The starting design is a 63-residue helical minibinder that lays its second and third helices against an iron dependent repressor from Halobacteria.

Target sequence: MATEITSSATGPVGASVGRRTGQYLLAIDWLSEDADQVAPGEIAARLGVSGASVTEMGSKLEDAGLVTVKKYTGVKLTDKGREVARELAWRLCVVENFFEEELSADLNEDQSYGIGYTLPPEAIKRLRDLVDHPCIDRCPQTRQDYDGCRIA

Starting binder sequence: SVRERAEALLARGGENNPRLRRLIEFILDIDDRFGDDDDDDEDREYLRILFEFLLRYAERLAR

Folding the sequences together gives this model.
């Protein structure tokens, strides 16, 4: 269920979450190994935040139905949480590939995520349409039923 | 401003360069969607980064 609706920035349609919430979901998805749980310390290290911040966000994510929190083992994405994370990952991929291939620019991860989160979905699709490269093996959506499954 | 730069580039070379025209239209469409409402400062910062890179690319296309 969507717990937050973006106003004028029109955040990701499939995400329906705030920017910071999305950063956590993407980090958890990145750190996960096929539904394995992720230790809070790994999340903290990846995001450069305190353990207290991870604990607080973990509770919010669990209340929103996006993760399950296990006291001694860590955080696991729910199916809903994974769906949101994968949408954000797709946006990130399009932005990174566009900047790298068309603009010869390497964005850092924060910039790539931030731009992908901010743009509405149709803008992400238009960026994808401007990219002129095959990315069959590099598409983060190769494991999913995304139309075309390639940004080219 | 973003709009002024984009429109100047379109006037300079848009008629002979479909890729430039599509890029400028994209820039203007995004600028219009975010230019009238107060998103948080983070949204504006990321859009500023995007537009600066896109406008530099547009300048290369317009040469």

Every structure and outcome here comes from prediction, and none has been measured.

On the binder's second helix, Phe26 rests against target Ala123, Arg126 and Leu127, while Ile30, Arg33 and Phe34 cover the target's Thr118 to Pro120 stretch. On the third helix, Leu50, Phe53 and Leu54 meet a hydrophobic patch that includes target Phe98, Phe99, Leu103 and Ile115. Salt bridges join binder Arg19 to target Glu102, binder Asp29 to target Arg126, and binder Glu42 and Asp43 to the target's own Arg19. This design is the first lead, and each candidate is built on and compared with the current lead.

## Candidate 1: L50E

L50E scores far below the starting design. Binder Leu50 sits among target Phe99, Ile115 and Leu119, and with glutamate there the binder cannot be placed reliably. The likely cause is the cost of burying a charge among nonpolar side chains.

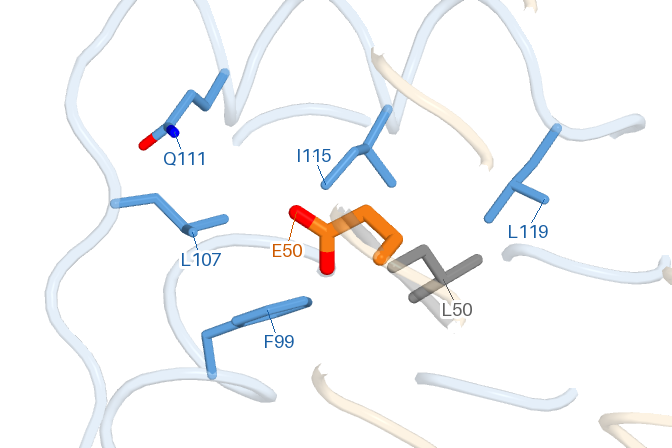
L50E overlaid on the earlier pose, with the old side chain gray, the new one orange, and target residues including Phe99, Ile115 and Leu119 blue. The close-ups each come from a single predicted structure, whose polar contacts are dashed; only those that persist from model to model count as bonds in the text.

## Candidate 2: R33N/D43F

R33N/D43F is expected to reduce affinity sharply. In the lead, Arg33 touches target Pro120 and pairs with Glu122, while binder Asp43 pairs with target Arg19 and hydrogen-bonds to Thr118. No dependable complex emerges for the candidate. Phenylalanine cannot replace the aspartate's polar bonds, though either substitution could be responsible.

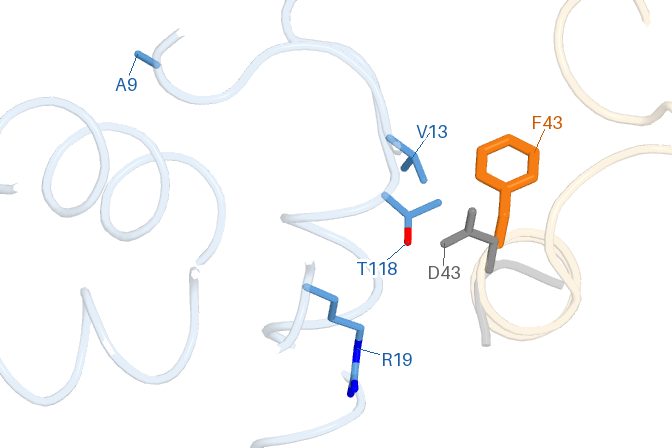
D43F beside target Ala9, Val13, Arg19 and Thr118.

## Candidate 3: F53V

With F53V, the design scores below the lead. Phe53 reaches target Phe99, Leu103 and Ala105, whereas valine misses Ala105. A flat ring may suit this site better than a beta-branched side chain, which is also less comfortable in a helix.

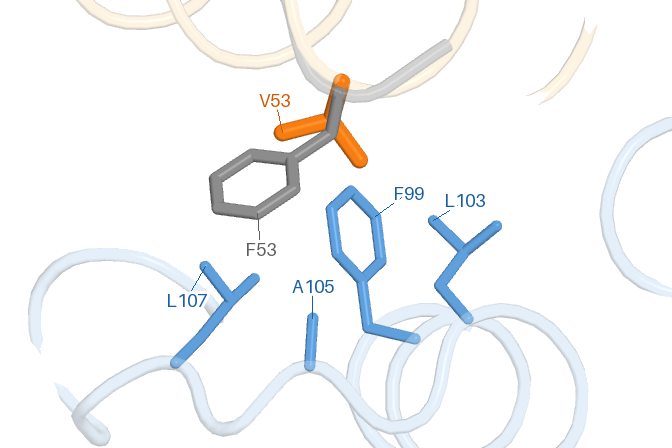
F53V with target Phe99, Leu103, Ala105 and Leu107.

## Candidate 4: R33Y

R33Y scores above the starting design and becomes the current lead. Tyrosine gives up the salt bridge to target Glu122 but stays against Pro120, and binder Asp29 now packs against its partner, target Arg126. Aromatic rings often sit well on proline, which may outweigh a lost surface ion pair.

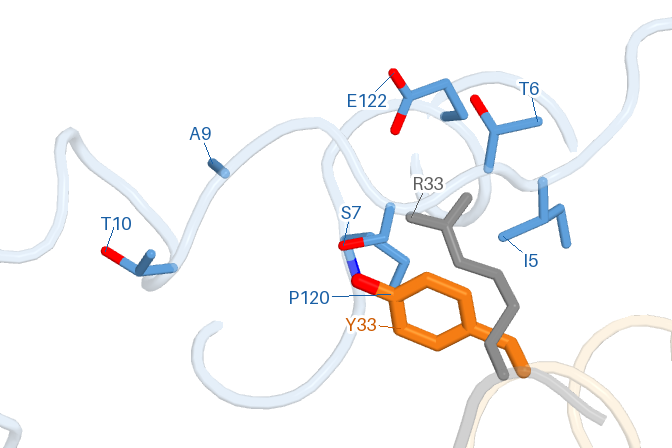
R33Y near target Ile5, Pro120 and Glu122.

## Candidate 5: F26I/D29W/Y33T/D43W

Predicted affinity falls steeply with F26I/D29W/Y33T/D43W, and no convincing binding arrangement remains. The substitutions remove the rings at binder positions 26 and 33, along with the aspartates that pair with target Arg126 and Arg19. Their separate costs cannot be told apart.

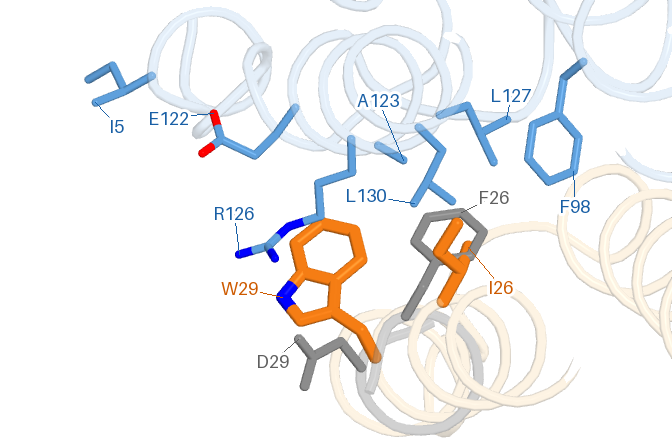
F26I and D29W amid target Ala123, Arg126, Leu127 and Leu130.

## Candidate 6: F26N

F26N alone scores far below the current lead. Asparagine leaves the site formed by target Ala123, Arg126 and Leu127 and touches only Leu130. Binder Ile30 also loses target Leu119, and binder Tyr46 its hydrogen bond to target Asp110. Such widespread losses suggest that Phe26 anchors more than its immediate surroundings.

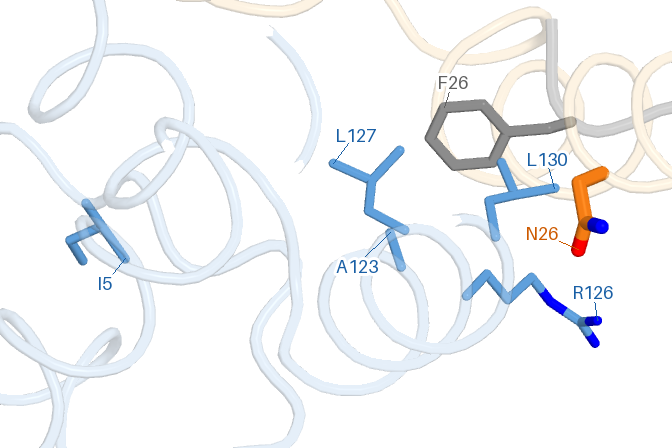
F26N facing target Ala123, Arg126, Leu127 and Leu130.

## Candidate 7: R22G/F26V/Y46E/L54I

The combination R22G/F26V/Y46E/L54I is expected to reduce affinity. Gly22 loses the arginine's contact with target Leu130, and Val26 retains only target Arg126. Binder Glu46 gains a salt bridge to target Arg19 and binder Ile54 still meets target Phe98, but binder Asp29 and Leu47 lose packing. The new ion pair apparently cannot offset the losses.

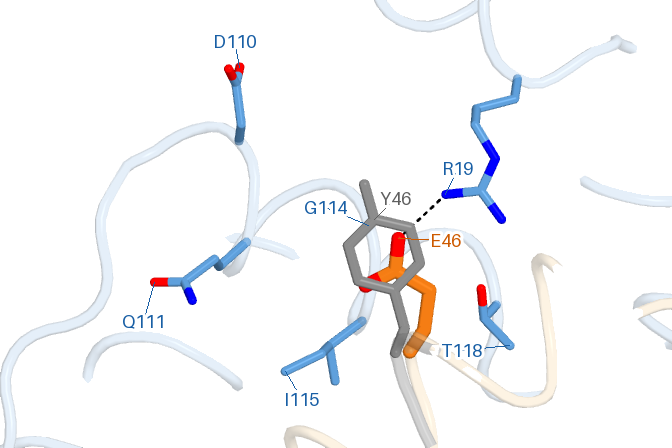
Y46E with target Arg19, Asp110, Gly114, Ile115 and Thr118.

## Candidate 8: Y46S/F53H

Y46S/F53H is expected to enhance affinity, and both substitutions join R33Y in the current lead. Ser46 stays against target Gly114 and Ile115 while dropping the tyrosine's contacts with Arg19 and Asp110. Binder His53 keeps target Phe99 but not Ala105. The contacts do not explain the gain, and neither substitution can be credited alone.

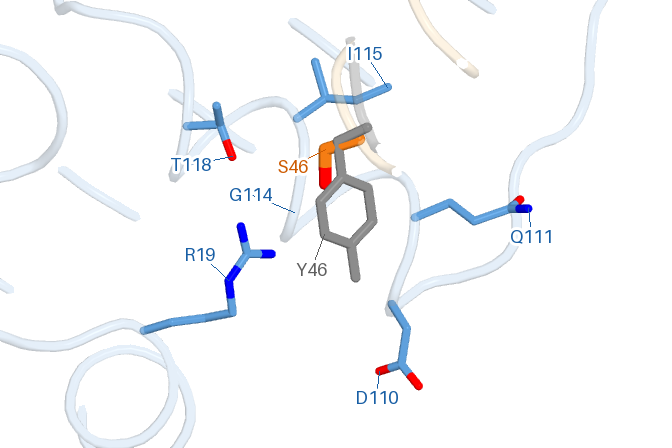
Y46S opposite target Arg19, Asp110, Gly114 and Ile115.

## Candidate 9: F26W/D43E/Y57R/R60Y

F26W/D43E/Y57R/R60Y scores below the lead. Binder Trp26 and Arg57 keep their predecessors' partners, and Tyr60 makes no lasting contact. Glu43 still touches target Thr118 but loses the hydrogen bond to it and the salt bridge to target Arg19, so the shorter aspartate may fit better. The link from binder Arg19 to target Glu102 also disappears, leaving several possible causes.

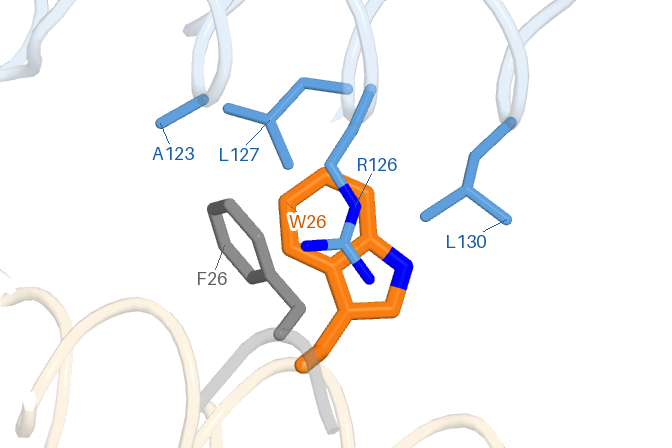
F26W against target Ala123, Arg126, Leu127 and Leu130.

## Candidate 10: H53I

Expected affinity drops with H53I. This happens even though isoleucine adds target Leu103, Ala105 and Leu107 to the histidine's contact with Phe99, so wider contact is no guarantee of improvement. Valine and isoleucine have now each lost to a ring at binder position 53, consistent with a preference for flat side chains or a penalty for beta branching.

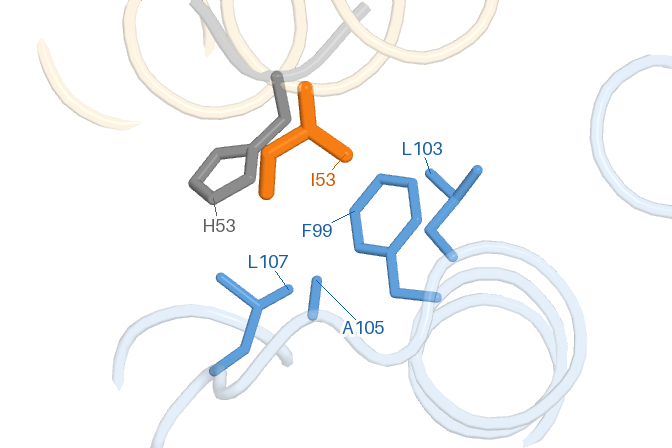
H53I beside target Phe99, Leu103, Ala105 and Leu107.

## Candidate 11: E25D

E25D scores about level with the lead and is not adopted. Either acid only grazes target Arg126, so shortening the side chain probably has little to disturb.

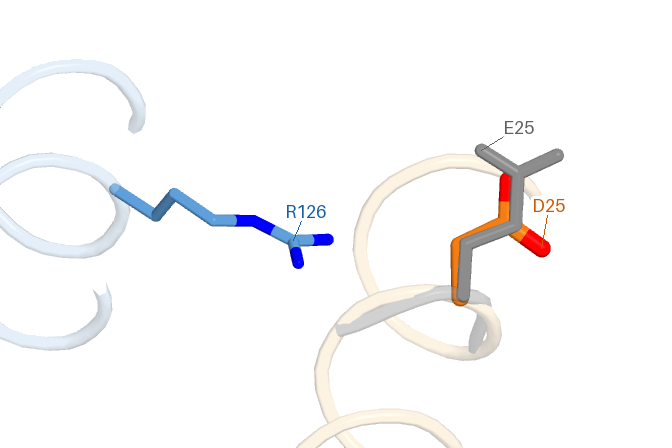
E25D near target Arg126.

## Candidate 12: F26A/Y33N/S46F/Y57F

F26A/Y33N/S46F/Y57F scores far below the current lead. Ala26 holds only target Arg126, Asn33 keeps target Pro120 but loses Ala9 and Thr10, and binder Ile30 slips off target Leu119. Both new phenylalanines broaden the third helix's contacts without rescuing the design. The pattern resembles F26N, although position 26 is not isolated here.

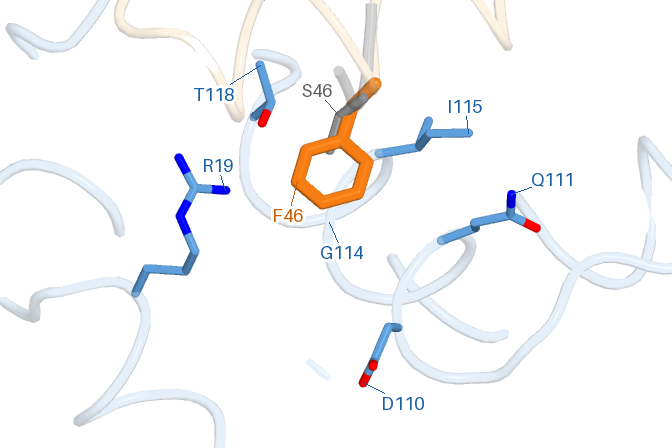
S46F among target Arg19, Gln111, Gly114 and Ile115.

## Candidate 13: S1G

S1G leaves predicted affinity essentially unchanged, and the lead keeps Ser1. Neither residue engages the target from this end of the binder. A hydrogen bond appears between binder Tyr57 and target Glu102, without evident benefit.

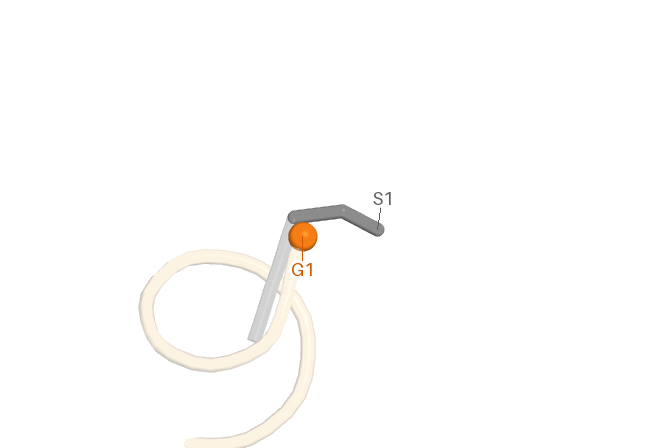
S1G, with no target residue near enough to draw.

## Candidate 14: E25D/I30V/E42D/Y57E

E25D/I30V/E42D/Y57E scores above the lead, and all four substitutions carry forward. Val30 still meets target Leu119, and Glu57 still meets target Leu103. Binder Asp42 stays against target Arg19 but loses the salt bridge. E25D was neutral alone, which points toward the other substitutions, but their contacts offer no clear reason for the gain.

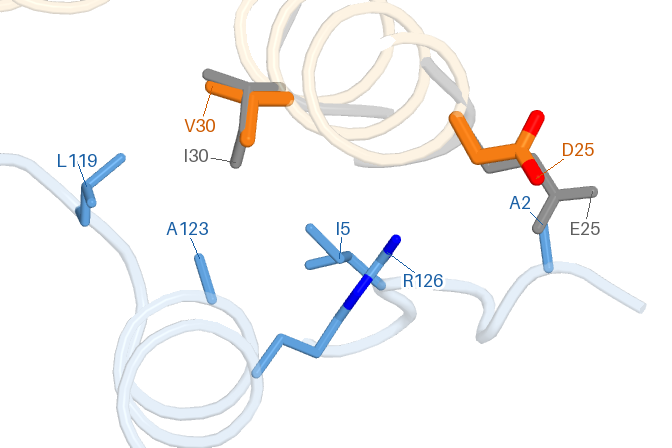
I30V and E25D with target Ile5, Leu119, Ala123 and Arg126.

## Candidate 15: Y33Q/F34L

The pair Y33Q/F34L is expected to reduce affinity. Tyr33 lies against target Ile5 and Pro120, whereas glutamine merely brushes Pro120, Glu122 and Ala123. Binder Leu34 keeps target Pro120 but loses Thr118 and Leu119, and binder Val30 loses target Leu119 too. The two rings seem to cover this turn of the target better than their replacements.

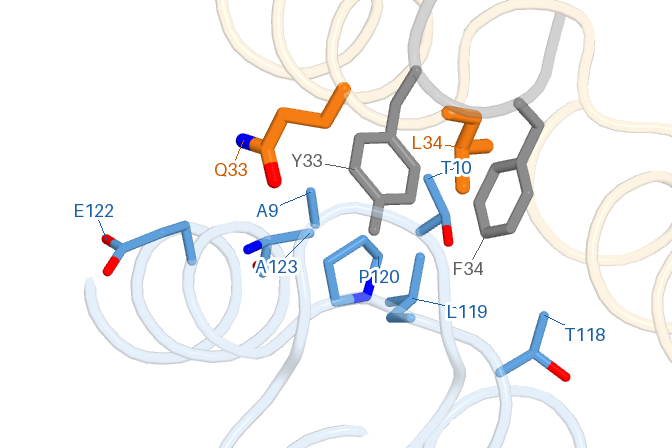
Y33Q and F34L around target Thr118, Leu119, Pro120 and Glu122.

## Candidate 16: L10H/D37K

L10H/D37K scores roughly the same as the lead, which stands. Position 10 is in the binder's first helix and position 37 in a loop, and neither makes sustained contact with the target before or after.

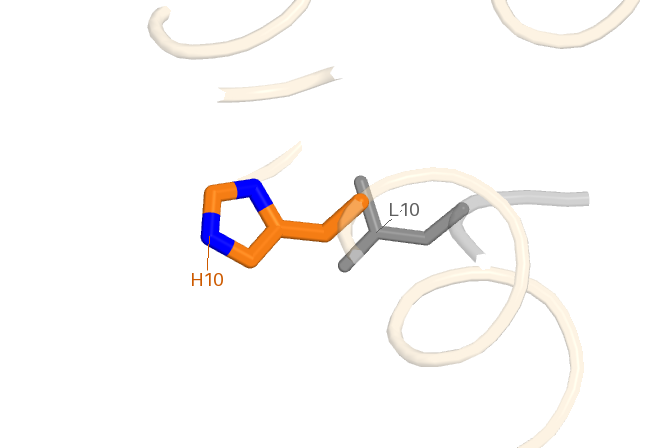
L10H, with no target residue within drawing range.

## Candidate 17: D29K/D42Q/S46Q/L50Y

A large loss of affinity is predicted for D29K/D42Q/S46Q/L50Y, whose placement on the target is uncertain. In the lead's geometry, Lys29 would face the like charge of target Arg126, and Tyr50 might crowd target Phe99, Ile115 and Leu119. The glutamines replace residues that touch target Arg19 and hydrogen-bond to the backbone of target Gly114. Any of these could contribute.

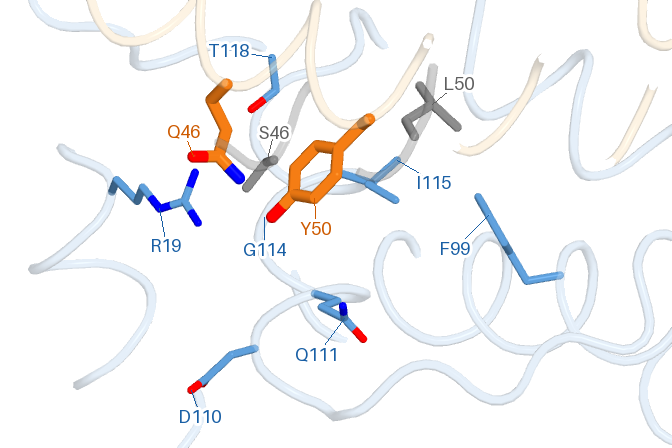
L50Y and S46Q near target Phe99, Gln111, Gly114 and Ile115.

## Candidate 18: E15P

E15P makes no appreciable difference to expected affinity and is not kept. This binder loop position has no stable target contact with either residue. Binder Tyr33 loses its touch on target Ile5, suggesting that this contact is dispensable.

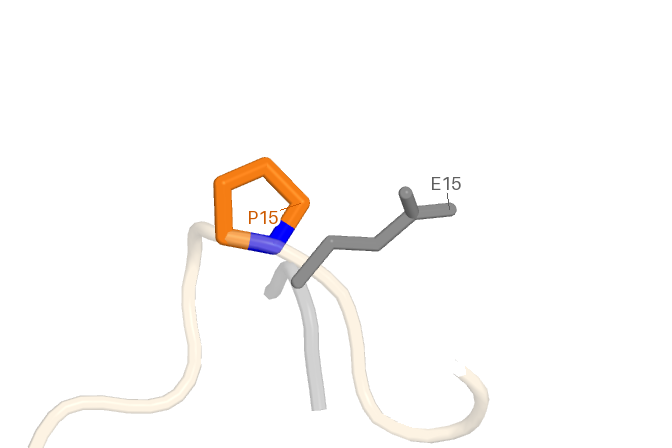
E15P, with no target residue close enough to show.

## Candidate 19: F26G/V30R/F34I/I49H

F26G/V30R/F34I/I49H scores far below the lead and yields no trustworthy pose. It strips the rings from binder positions 26 and 34, puts a charge where Val30 met target Leu119, and alters the residue beside target Gln111. Damage to the second helix's hydrophobic face is a plausible explanation.

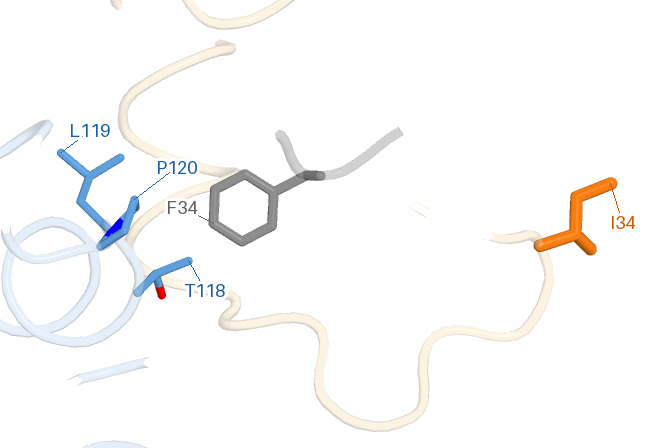
F34I overlaid on the earlier pose, with target Thr118, Leu119 and Pro120.

## The final design and what the target wants

Candidate 14 is the best design overall and scores far above the start, carrying E25D/I30V/R33Y/E42D/Y46S/F53H/Y57E. Its interface is predicted with confidence.

Final binder sequence: SVRERAEALLARGGENNPRLRRLIDFILDVDDYFGDDDDDDDDRESLRILFEHLLREAERLAR

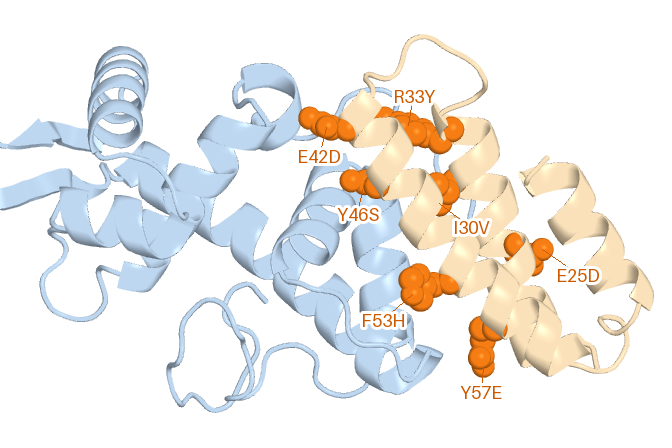
The final complex, with the target pale blue, the binder pale orange, and side chains that differ from the start as orange spheres.

The predictions favor a hydrophobic core built on binder Phe26, against target Ala123, Arg126 and Leu127, and binder Leu50, against target Phe99, Ile115 and Leu119. A single polar substitution at either is very costly. They also favor tyrosine at binder position 33 over target Pro120, probably with Phe34 alongside, and a ring at position 53 next to target Phe99.

Around that core, the favored designs keep binder Asp29 paired with target Arg126, and binder Asp43 bonded to target Arg19 and Thr118, although these were only ever changed in combinations. A modest hydrophobic residue suffices at binder position 30, as does serine at 46, and the substitutions tried away from the interface matter little.

The predictions argue against shrinking position 26, burying a charge at 50, placing valine or isoleucine at 53, and assuming that more contacts make a better design.